The target is a bacterial polyketide cyclase/dehydrase/lipid transport protein.

Target sequence: MAIMIKHEVPVKAPAEVVWGVIADMPRYGEWNPFVVACESSLVVSAPIRMKVRVMPFMAQPQTETVLEHIAGESLSYGIAMPFGMLSSNRRHLVVPKEDGTSCYYSTFELNGWFSPVVKLFVGRQLQRGFSEMSAAIGRRALTLSTS

Starting minibinder: NKKKKFEQLKEPLKMQKNFFEQFRYDDDDDDDLEELREAALKLFDELIELAEKGDLKEILKKLRDFKDNYKDIFGDDIEDFADEFEDFIDDLFN

In silico complex, binder last:
């Protein structure tokens, strides 16, 4: 069983500004309602250490592995547990438009035989969190591009 | 070698236990999920102990009982999990 969560956010800001929001991890706590702290070198195979507000009353530490990093364009990370138990991929993609604006794409995919349990326990919270983070990326980028 | 297979089984059992330890539901809307969480923690403690004893038959029985106890409330998610985890266990031992 797989879980797939997708968001598409048109942003009236240049792609490099949107990417700057995603890549400026030390400032996540200023704007990000879902990932409230984040630290990574963004080198493929390096850890990405986050504090994620899956539940509204607390943020929990979460360490994942950087899977892809193409500066200015895409970032993905996830976990892969042994025995086919659970694997995830969160992907941020920034696409410039010809009019100088951009589109931000967020995808989250969860697979493995334990994924129905994760869906049951935190599926709604994950969907809300990814939605709020995606919208917040767009708002932050717009603010930065107009200041 | 069944002993090695029971040692291999303990790893995903501990990983599942750790998942349930990370999350607590304190909202009245999630009372059933907190009950499920507590039952799952108890289940995985028991399964780890049974894996140490090498008792595959009792492991499968407890997993089936857990499925039967919760499938009416939580539906396909519990059924899919229990069936797929049982398939993993069967593949490991065959």
């Amino acid at each position: 069983m797989a879980i797939m969560i997708k968001h598409e956010v048109p942003v009236k800001a240049p792609a490099e500004v949107v990417w700057g929001v995603i890549a400026d991890m030390p400032r996540y706590g200023e704007w990000n309602p879902f990932v409230v702290a984040c630290e990574s070198s963004l080198v493929v195979s390096a850890p990405i250490r986050m504090k994620v507000r899956v539940m509204p009353f607390m943020a929990q530490p979460q360490t994942e592995t950087v899977l892809e990093h193409i500066a200015g364009e895409s970032l993905s990370y996830g976990i892969a547990m042994p025995f086919g138990m659970l694997s995830s991929n969160r992907r941020h993609l920034v696409v410039p438009k010809e009019d100088g604006t951009s589109c931000y794409y967020s995808t989250f995919e969860l697979n493995g035989w334990f994924s129905p349990v994760v869906k049951l326990f935190v599926g709604r919270q994950l969907q809300r969190g990814f939605s709020e983070m995606s919208a917040a990326i767009g708002r932050r980028a717009l603010t930065l591009s107009t200041s | 070698n069944k002993k090695k297979k029971f040692e291999q089984l303990k790893e995903p059992l501990k990983m599942q236990k750790n998942f349930f330890e990370q999350f607590r539901y304190d909202d009245d809307d999630d009372d059933d999920l907190e009950e499920l969480r507590e039952a799952a923690l108890k289940l995985f403690d028991e399964l780890i102990e049974l894996a140490e004893k090498g008792d595959l038959k009792e492991i499968l029985k407890k997993l089936r009982d857990f499925k039967d106890n919760y499938k009416d409330i939580f539906g396909d998610d519990i059924e899919d999990f229990a069936d797929e985890f049982e398939d993993f266990i069967d593949d490991l031992f065959n």

All structures and binding outcomes here were computed by a model, and none was measured.

## Candidate 1: Met15 and Arg37

Met15Pro/Arg37Ala was predicted to bind far more weakly than the starting design, the first reference. Binder Met15, in helix 1, had rested against target Met81, Pro82 and Met85, and Arg37, in helix 2, against target Phe121. The model could not place the variant reliably. Proline disrupts helical hydrogen bonding, making it the likelier culprit, though the replacements were not separated.

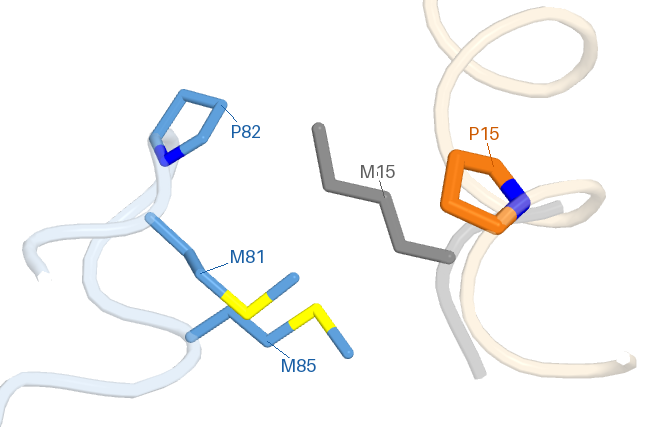
Met15Pro laid onto the earlier pose near Met81, Pro82 and Met85, with the old side chain gray, the new one orange and target residues blue. Dashes in these pictures mark polar contacts in a single prediction; the text follows the consensus of the predictions, so the two can differ.

## Candidate 2: Tyr25 and Phe81

Tyr25Arg/Phe81Leu was predicted to be tolerated, leaving the reference in place. In helix 1, arginine kept tyrosine's contact with target Met55 and its hydrogen bond to the Phe121 backbone, but no longer packed against Phe121. In helix 4, leucine still met target Trp113, Phe114 and Val117, suggesting that a smaller hydrophobic group could serve there.

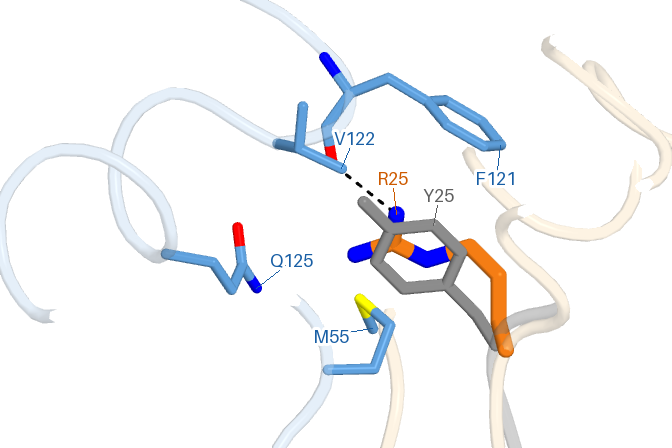
Tyr25Arg beside target Met55, Phe121, Val122 and Gln125.

## Candidate 3: Asp77 and Glu84

Asp77Leu/Glu84Asp, both in helix 4, left predicted affinity about the same and was not kept. Leucine gave up aspartate's salt bridge to target Lys119 but lay against that residue, Pro116 and Leu120, so nonpolar contact may have compensated. The shorter acid at binder position 84 still reached target Trp113.

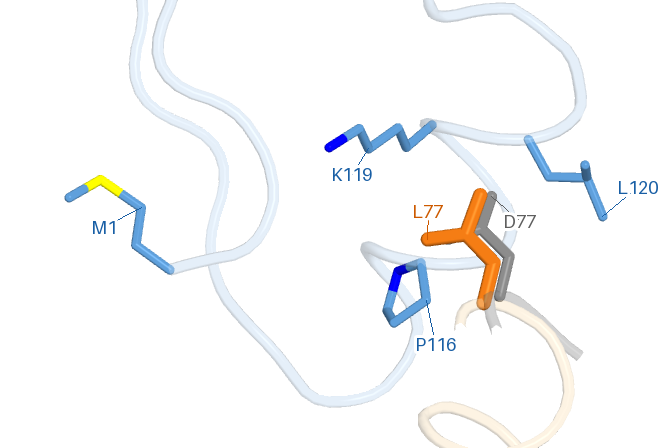
Asp77Leu near target Pro116, Lys119 and Leu120.

## Candidate 4: Phe20 and Phe81

By the model, Phe20Tyr/Phe81His was much less likely to bind, and it was dropped. Binder Phe20, in helix 1, had faced target Phe114, Val117 and Phe121, while Phe81 covered Trp113, Phe114 and Val117. No dependable complex emerged. Both replacements brought polar groups to a greasy surface, where burying them was probably costly, but either could have been responsible.

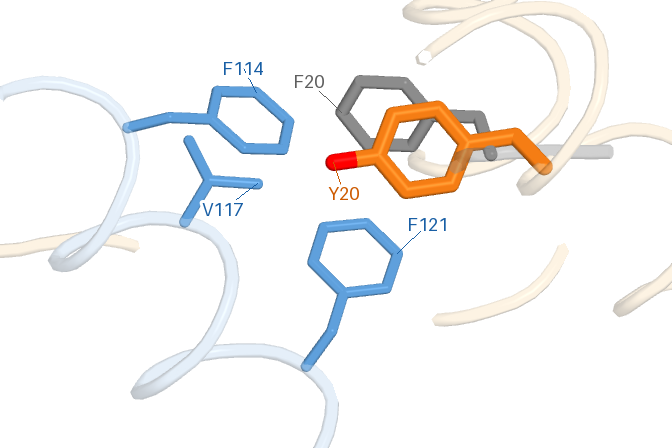
Phe20Tyr laid onto the earlier pose, with target Phe114, Val117 and Phe121.

## Candidate 5: Asp26 and Ile73

Asp26Leu/Ile73Thr was expected to enhance affinity and became the reference. In the loop after helix 1, Asp26 had made no lasting target contact, whereas leucine reached target Met55. Position 73, in helix 3, had no steady contact before or after. Binder Phe81 also gained target Pro116, while Tyr25 lost its hydrogen bond and packing with Phe121. Replacing a charge near Met55 plausibly helped, although neither replacement was tested alone.

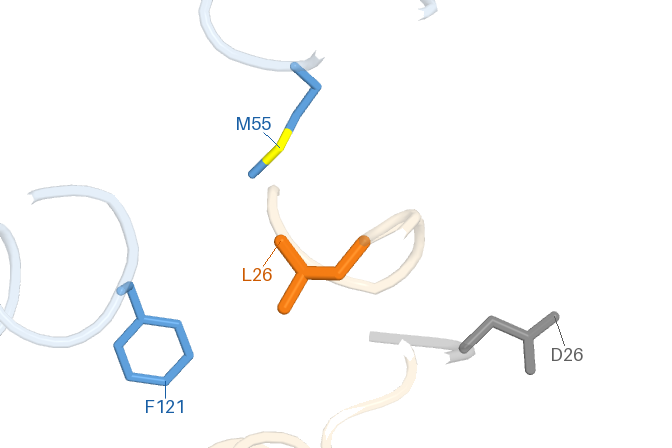
Asp26Leu near target Met55 and Phe121, with the old binder laid onto the new pose.

## Candidate 6: Leu26 and Glu84

With Leu26Gln/Glu84Asn, predicted binding hardly moved, and the reference stood. Glutamine took over leucine's contact with target Met55, and asparagine stayed against target Trp113. Binder position 26 therefore did not seem to require a purely hydrophobic residue, since a neutral side chain with enough reach also served.

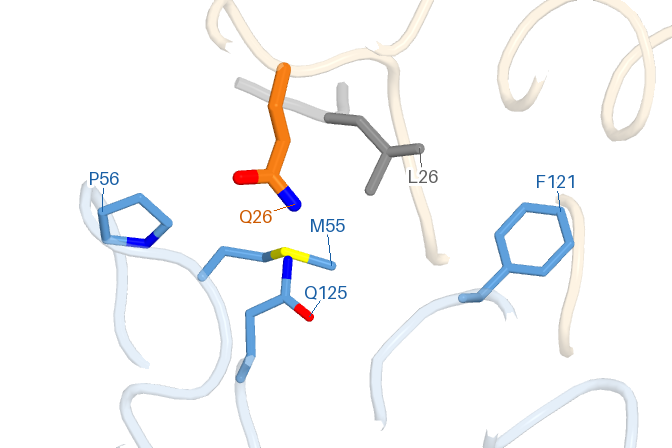
Leu26Gln among target Met55, Pro56, Phe121 and Gln125.

## Candidate 7: Pro12 and Phe81

Pro12Ser/Phe81Trp was predicted to bind more tightly, and both replacements were carried forward. Serine kept proline's contacts with target Phe83 and Trp113, and tryptophan kept phenylalanine's with Trp113, Phe114, Pro116 and Val117. Binder Gln8 and Met15 newly met target Phe83. Removing proline may have relaxed helix 1, and the larger ring may have covered its patch more fully, but their contributions could not be told apart.

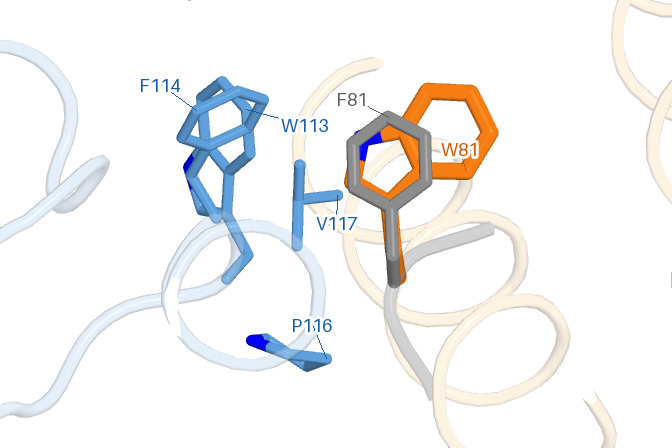
Phe81Trp against target Trp113, Phe114, Pro116 and Val117.

## Candidate 8: Asp27

Asp27Gln was expected to be neither a stronger nor a weaker binder, and was set aside. This loop aspartate had only grazed target Met55, and glutamine found no regular partner. Nearby, binder Tyr25 picked up target Met58. Position 27 apparently had little contribution to lose.

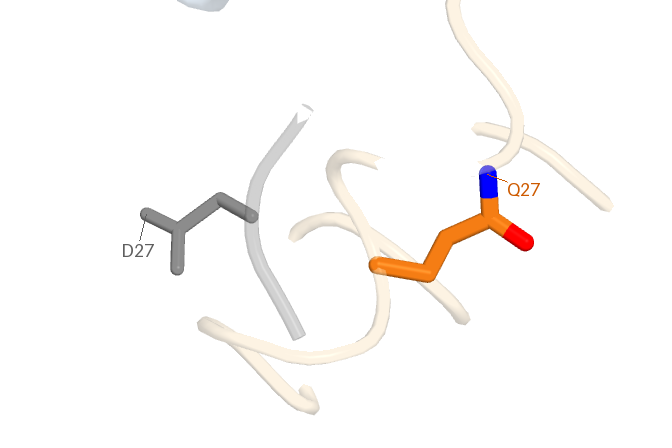
Asp27Gln, with the old binder laid onto the new pose and no target residue close enough to draw.

## Candidate 9: Phe20

Phe20Lys was predicted to be severely damaging and was discarded. The binder's ring had nestled among target Phe114, Val117 and Phe121, and with lysine the model found no convincing arrangement of the complex. This lone replacement showed how sensitive the position was, presumably because it removed aromatic packing and put a charge in a nonpolar site.

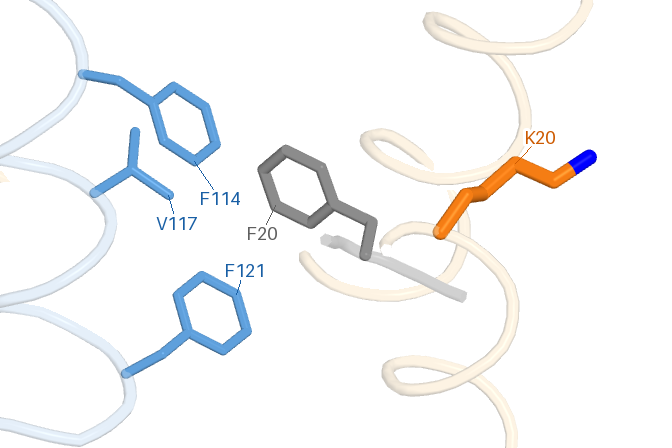
Phe20Lys laid onto the earlier pose, facing target Phe114, Val117 and Phe121.

## Candidate 10: Glu11

The model rated Glu11Tyr about as likely to bind as the reference, which was retained. Tyrosine leaned on target Phe83 from helix 1, as glutamate had. Binder Ser12 lost touch with target Trp113, and Asp80 with target Met1. Pairing aromatic rings might have seemed promising, but it brought no evident net benefit.

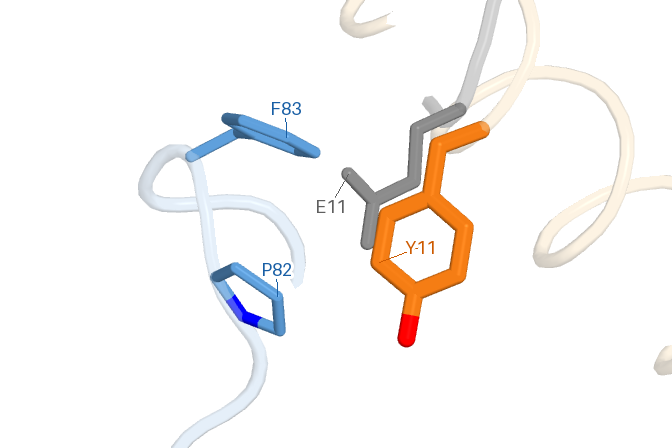
Glu11Tyr next to target Pro82 and Phe83.

## Candidate 11: Asp80

Asp80Ile made little difference to expected affinity and was not adopted. Aspartate, in helix 4, had touched target Met1 and Pro116, and isoleucine kept only Pro116. Binder Met15 also slipped off target Phe83. Neither the acid nor extra hydrophobic bulk appeared important at this position.

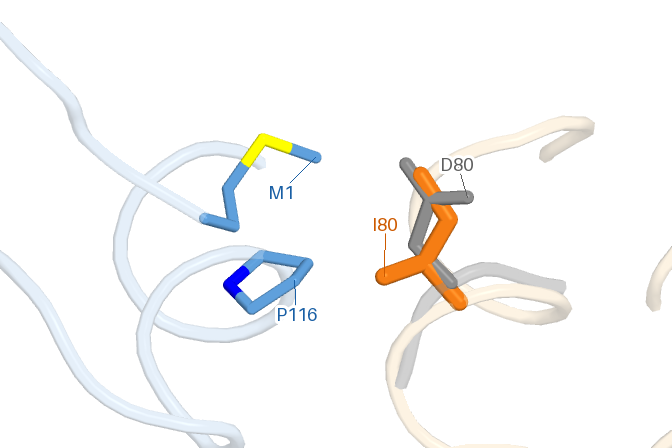
Asp80Ile near target Met1 and Pro116.

## Candidate 12: Phe23

Phe23Met was expected to be a stronger binder and took over as the reference. In the previous reference, this helix 1 phenylalanine had contacted target Phe121 and Val122. Methionine held both and added Met55, while binder Leu26 reached target Gln125. The gain belonged to this one replacement, perhaps because a flexible hydrophobic chain fitted the site better than a rigid ring.

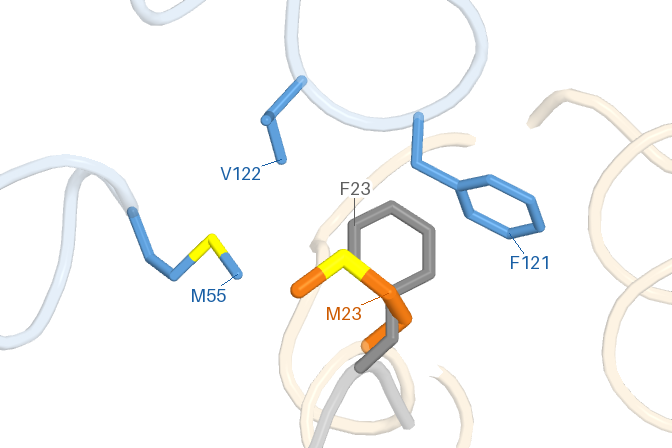
Phe23Met among target Met55, Phe121 and Val122.

## Candidate 13: Gln16 and Leu26

Gln16Trp/Leu26Val was expected to reduce affinity sharply, so neither replacement was kept. In helix 1, tryptophan met the same target residues as glutamine: Met85, Trp113 and Phe114. Valine merely brushed Met55, Phe121 and Val122, where leucine had sat against Met55, Phe121 and Gln125. Binder Ser12, Phe19 and Met23 lost target Phe83, Phe121 and Met55, respectively. The bulky ring may have displaced the helix, valine may have been too short, or both.

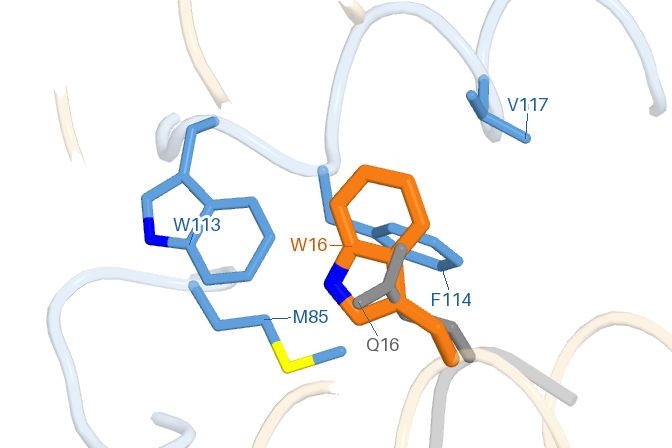
Gln16Trp beside target Met85, Trp113, Phe114 and Val117.

## Candidate 14: Asn1 and Arg37

For Asn1Ser/Arg37Ala, the model predicted essentially unchanged binding, and the reference stayed. The binder's first residue made no persistent contact in either form, and alanine still touched target Phe121. Binder Met23 lost target Met55, and Leu26 lost Phe121 and Gln125, without apparent cost. Arginine thus looked dispensable, which strengthened the suspicion against Met15Pro in candidate 1.

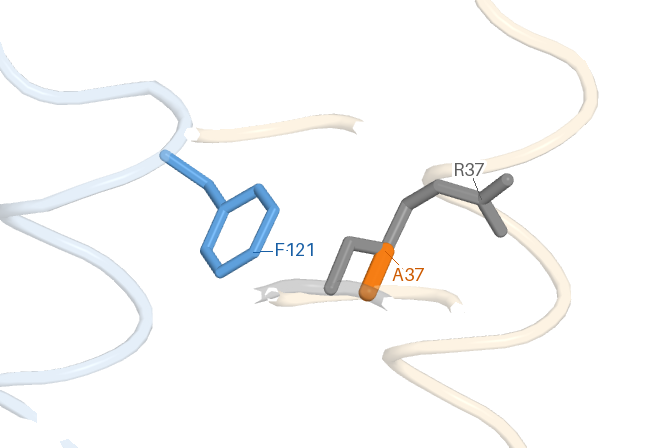
Arg37Ala facing target Phe121.

## Candidate 15: Leu36 and Glu84

Leu36Lys/Glu84Val was predicted to bind much more weakly and was abandoned. Lysine, in helix 2, remained against target Phe121, and valine against target Trp113. Binder Leu26 lost Met55, Phe121 and Gln125, while Gln22 and Tyr25 regained hydrogen bonds to target Gln60 and Phe121, respectively. A charge in place of leucine may have disturbed packing around Phe121, though valine, which suits helices poorly, could also have contributed.

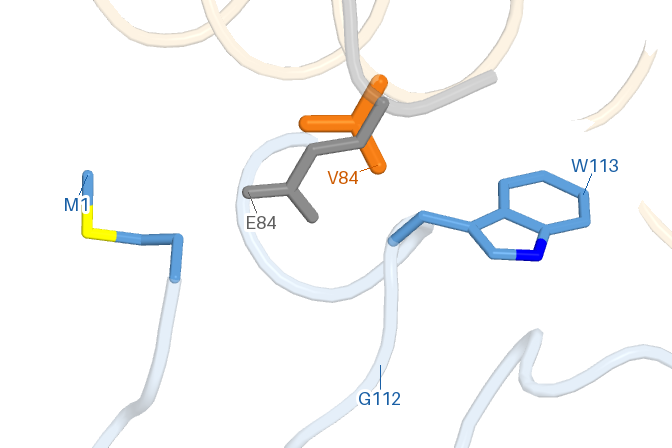
Glu84Val near target Met1, Gly112 and Trp113.

## Candidate 16: Asp27 and Glu84

Asp27Arg/Glu84Gln was predicted to be tolerated, without displacing the reference. Binder Asp27 had by now settled against target Phe57, a contact that arginine gave up. Glutamine kept target Trp113 and added a hydrogen bond to the backbone of target Met1. That bond brought no overall gain, possibly because it was exposed to competing water.

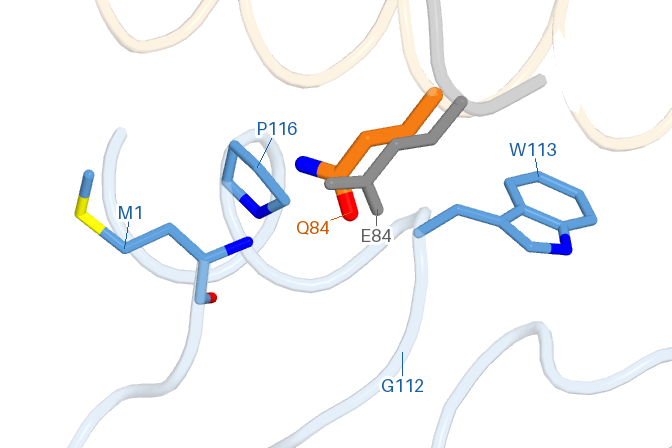
Glu84Gln with target Met1, Gly112, Trp113 and Pro116.

## Candidate 17: Tyr25 and Glu84

Expected affinity stayed about level with Tyr25Glu/Glu84Gly, and the pair was passed over. Binder Tyr25 had rested on target Phe57, whereas glutamate only skimmed Met58 and Gln60. Glycine retained just a trace of contact with target Trp113. Neither original side chain seemed essential, which made Leu36Lys the likelier problem in candidate 15.

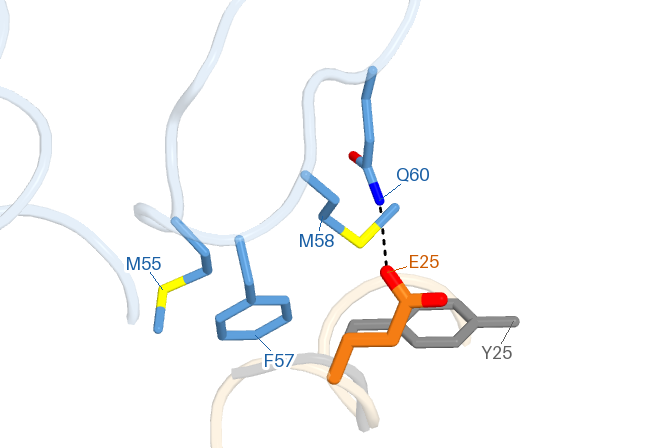
Tyr25Glu near target Met55, Phe57, Met58 and Gln60.

## Candidate 18: Asp27

Asp27Arg alone was predicted to bind about as tightly as the reference and was not kept. Arginine lay against target Phe121 instead of aspartate's partner, Phe57. Once again, binder Met23 lost target Met55 and Leu26 lost Phe121 and Gln125. Those contacts had repeatedly vanished without penalty, so the contact changes alone did not explain the benefit of Phe23Met.

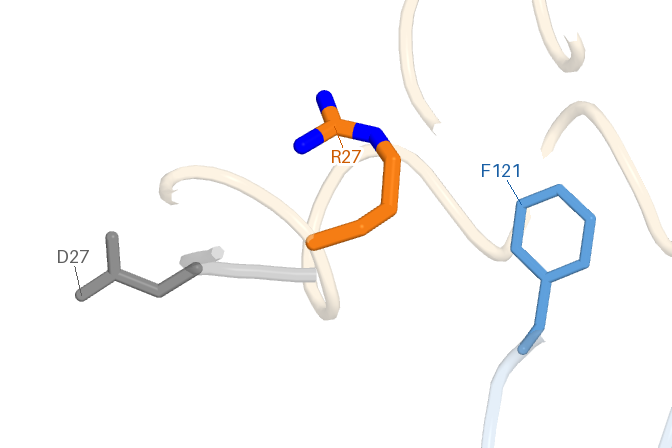
Asp27Arg near target Phe121, with the old binder laid onto the new pose.

## What the predictions favored

The best design was candidate 12, carrying Pro12Ser/Phe23Met/Asp26Leu/Ile73Thr/Phe81Trp. It was predicted to bind far more tightly than the starting design, with a confidently modelled interface.

Final minibinder: NKKKKFEQLKESLKMQKNFFEQMRYLDDDDDDLEELREAALKLFDELIELAEKGDLKEILKKLRDFKDNYKDTFGDDIEDWADEFEDFIDDLFN

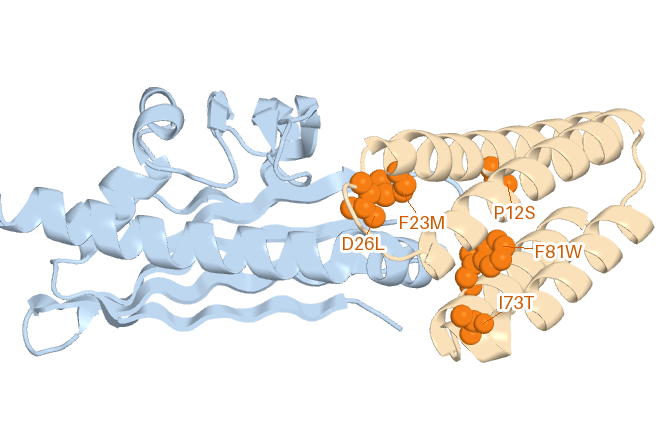
The final complex, with the target pale blue, the binder pale orange and side chains that differ from the start as orange spheres.

The predictions favored hydrophobic coverage of the target's helical stretch from Phe114 to Val122 and its loop residues Met55, Phe83, Met85 and Trp113. Binder helix 1 supplied much of it through Met15, Gln16, Phe19 and Phe20. The strongest evidence was for keeping phenylalanine at position 20 and choosing flexible methionine at 23. Helix 4 covered the Trp113 region, where binder position 81 suited a large nonpolar side chain such as tryptophan. Leucine or glutamine served at 26, and serine accompanied a gain at 12. Binder Phe19, Leu33, Phe74, Ile78, Phe85 and Phe88 also lined the interface but were never varied.

Binder positions 11, 25, 27, 37, 77, 80 and 84 accepted quite different side chains, and no particular salt bridge or hydrogen bond appeared necessary. The clearest thing to avoid was a charge at position 20. With less certainty, because they came in pairs, the predictions also argued against proline at 15, lysine at 36, tryptophan at 16 combined with valine at 26, and polar rings at 20 and 81 together.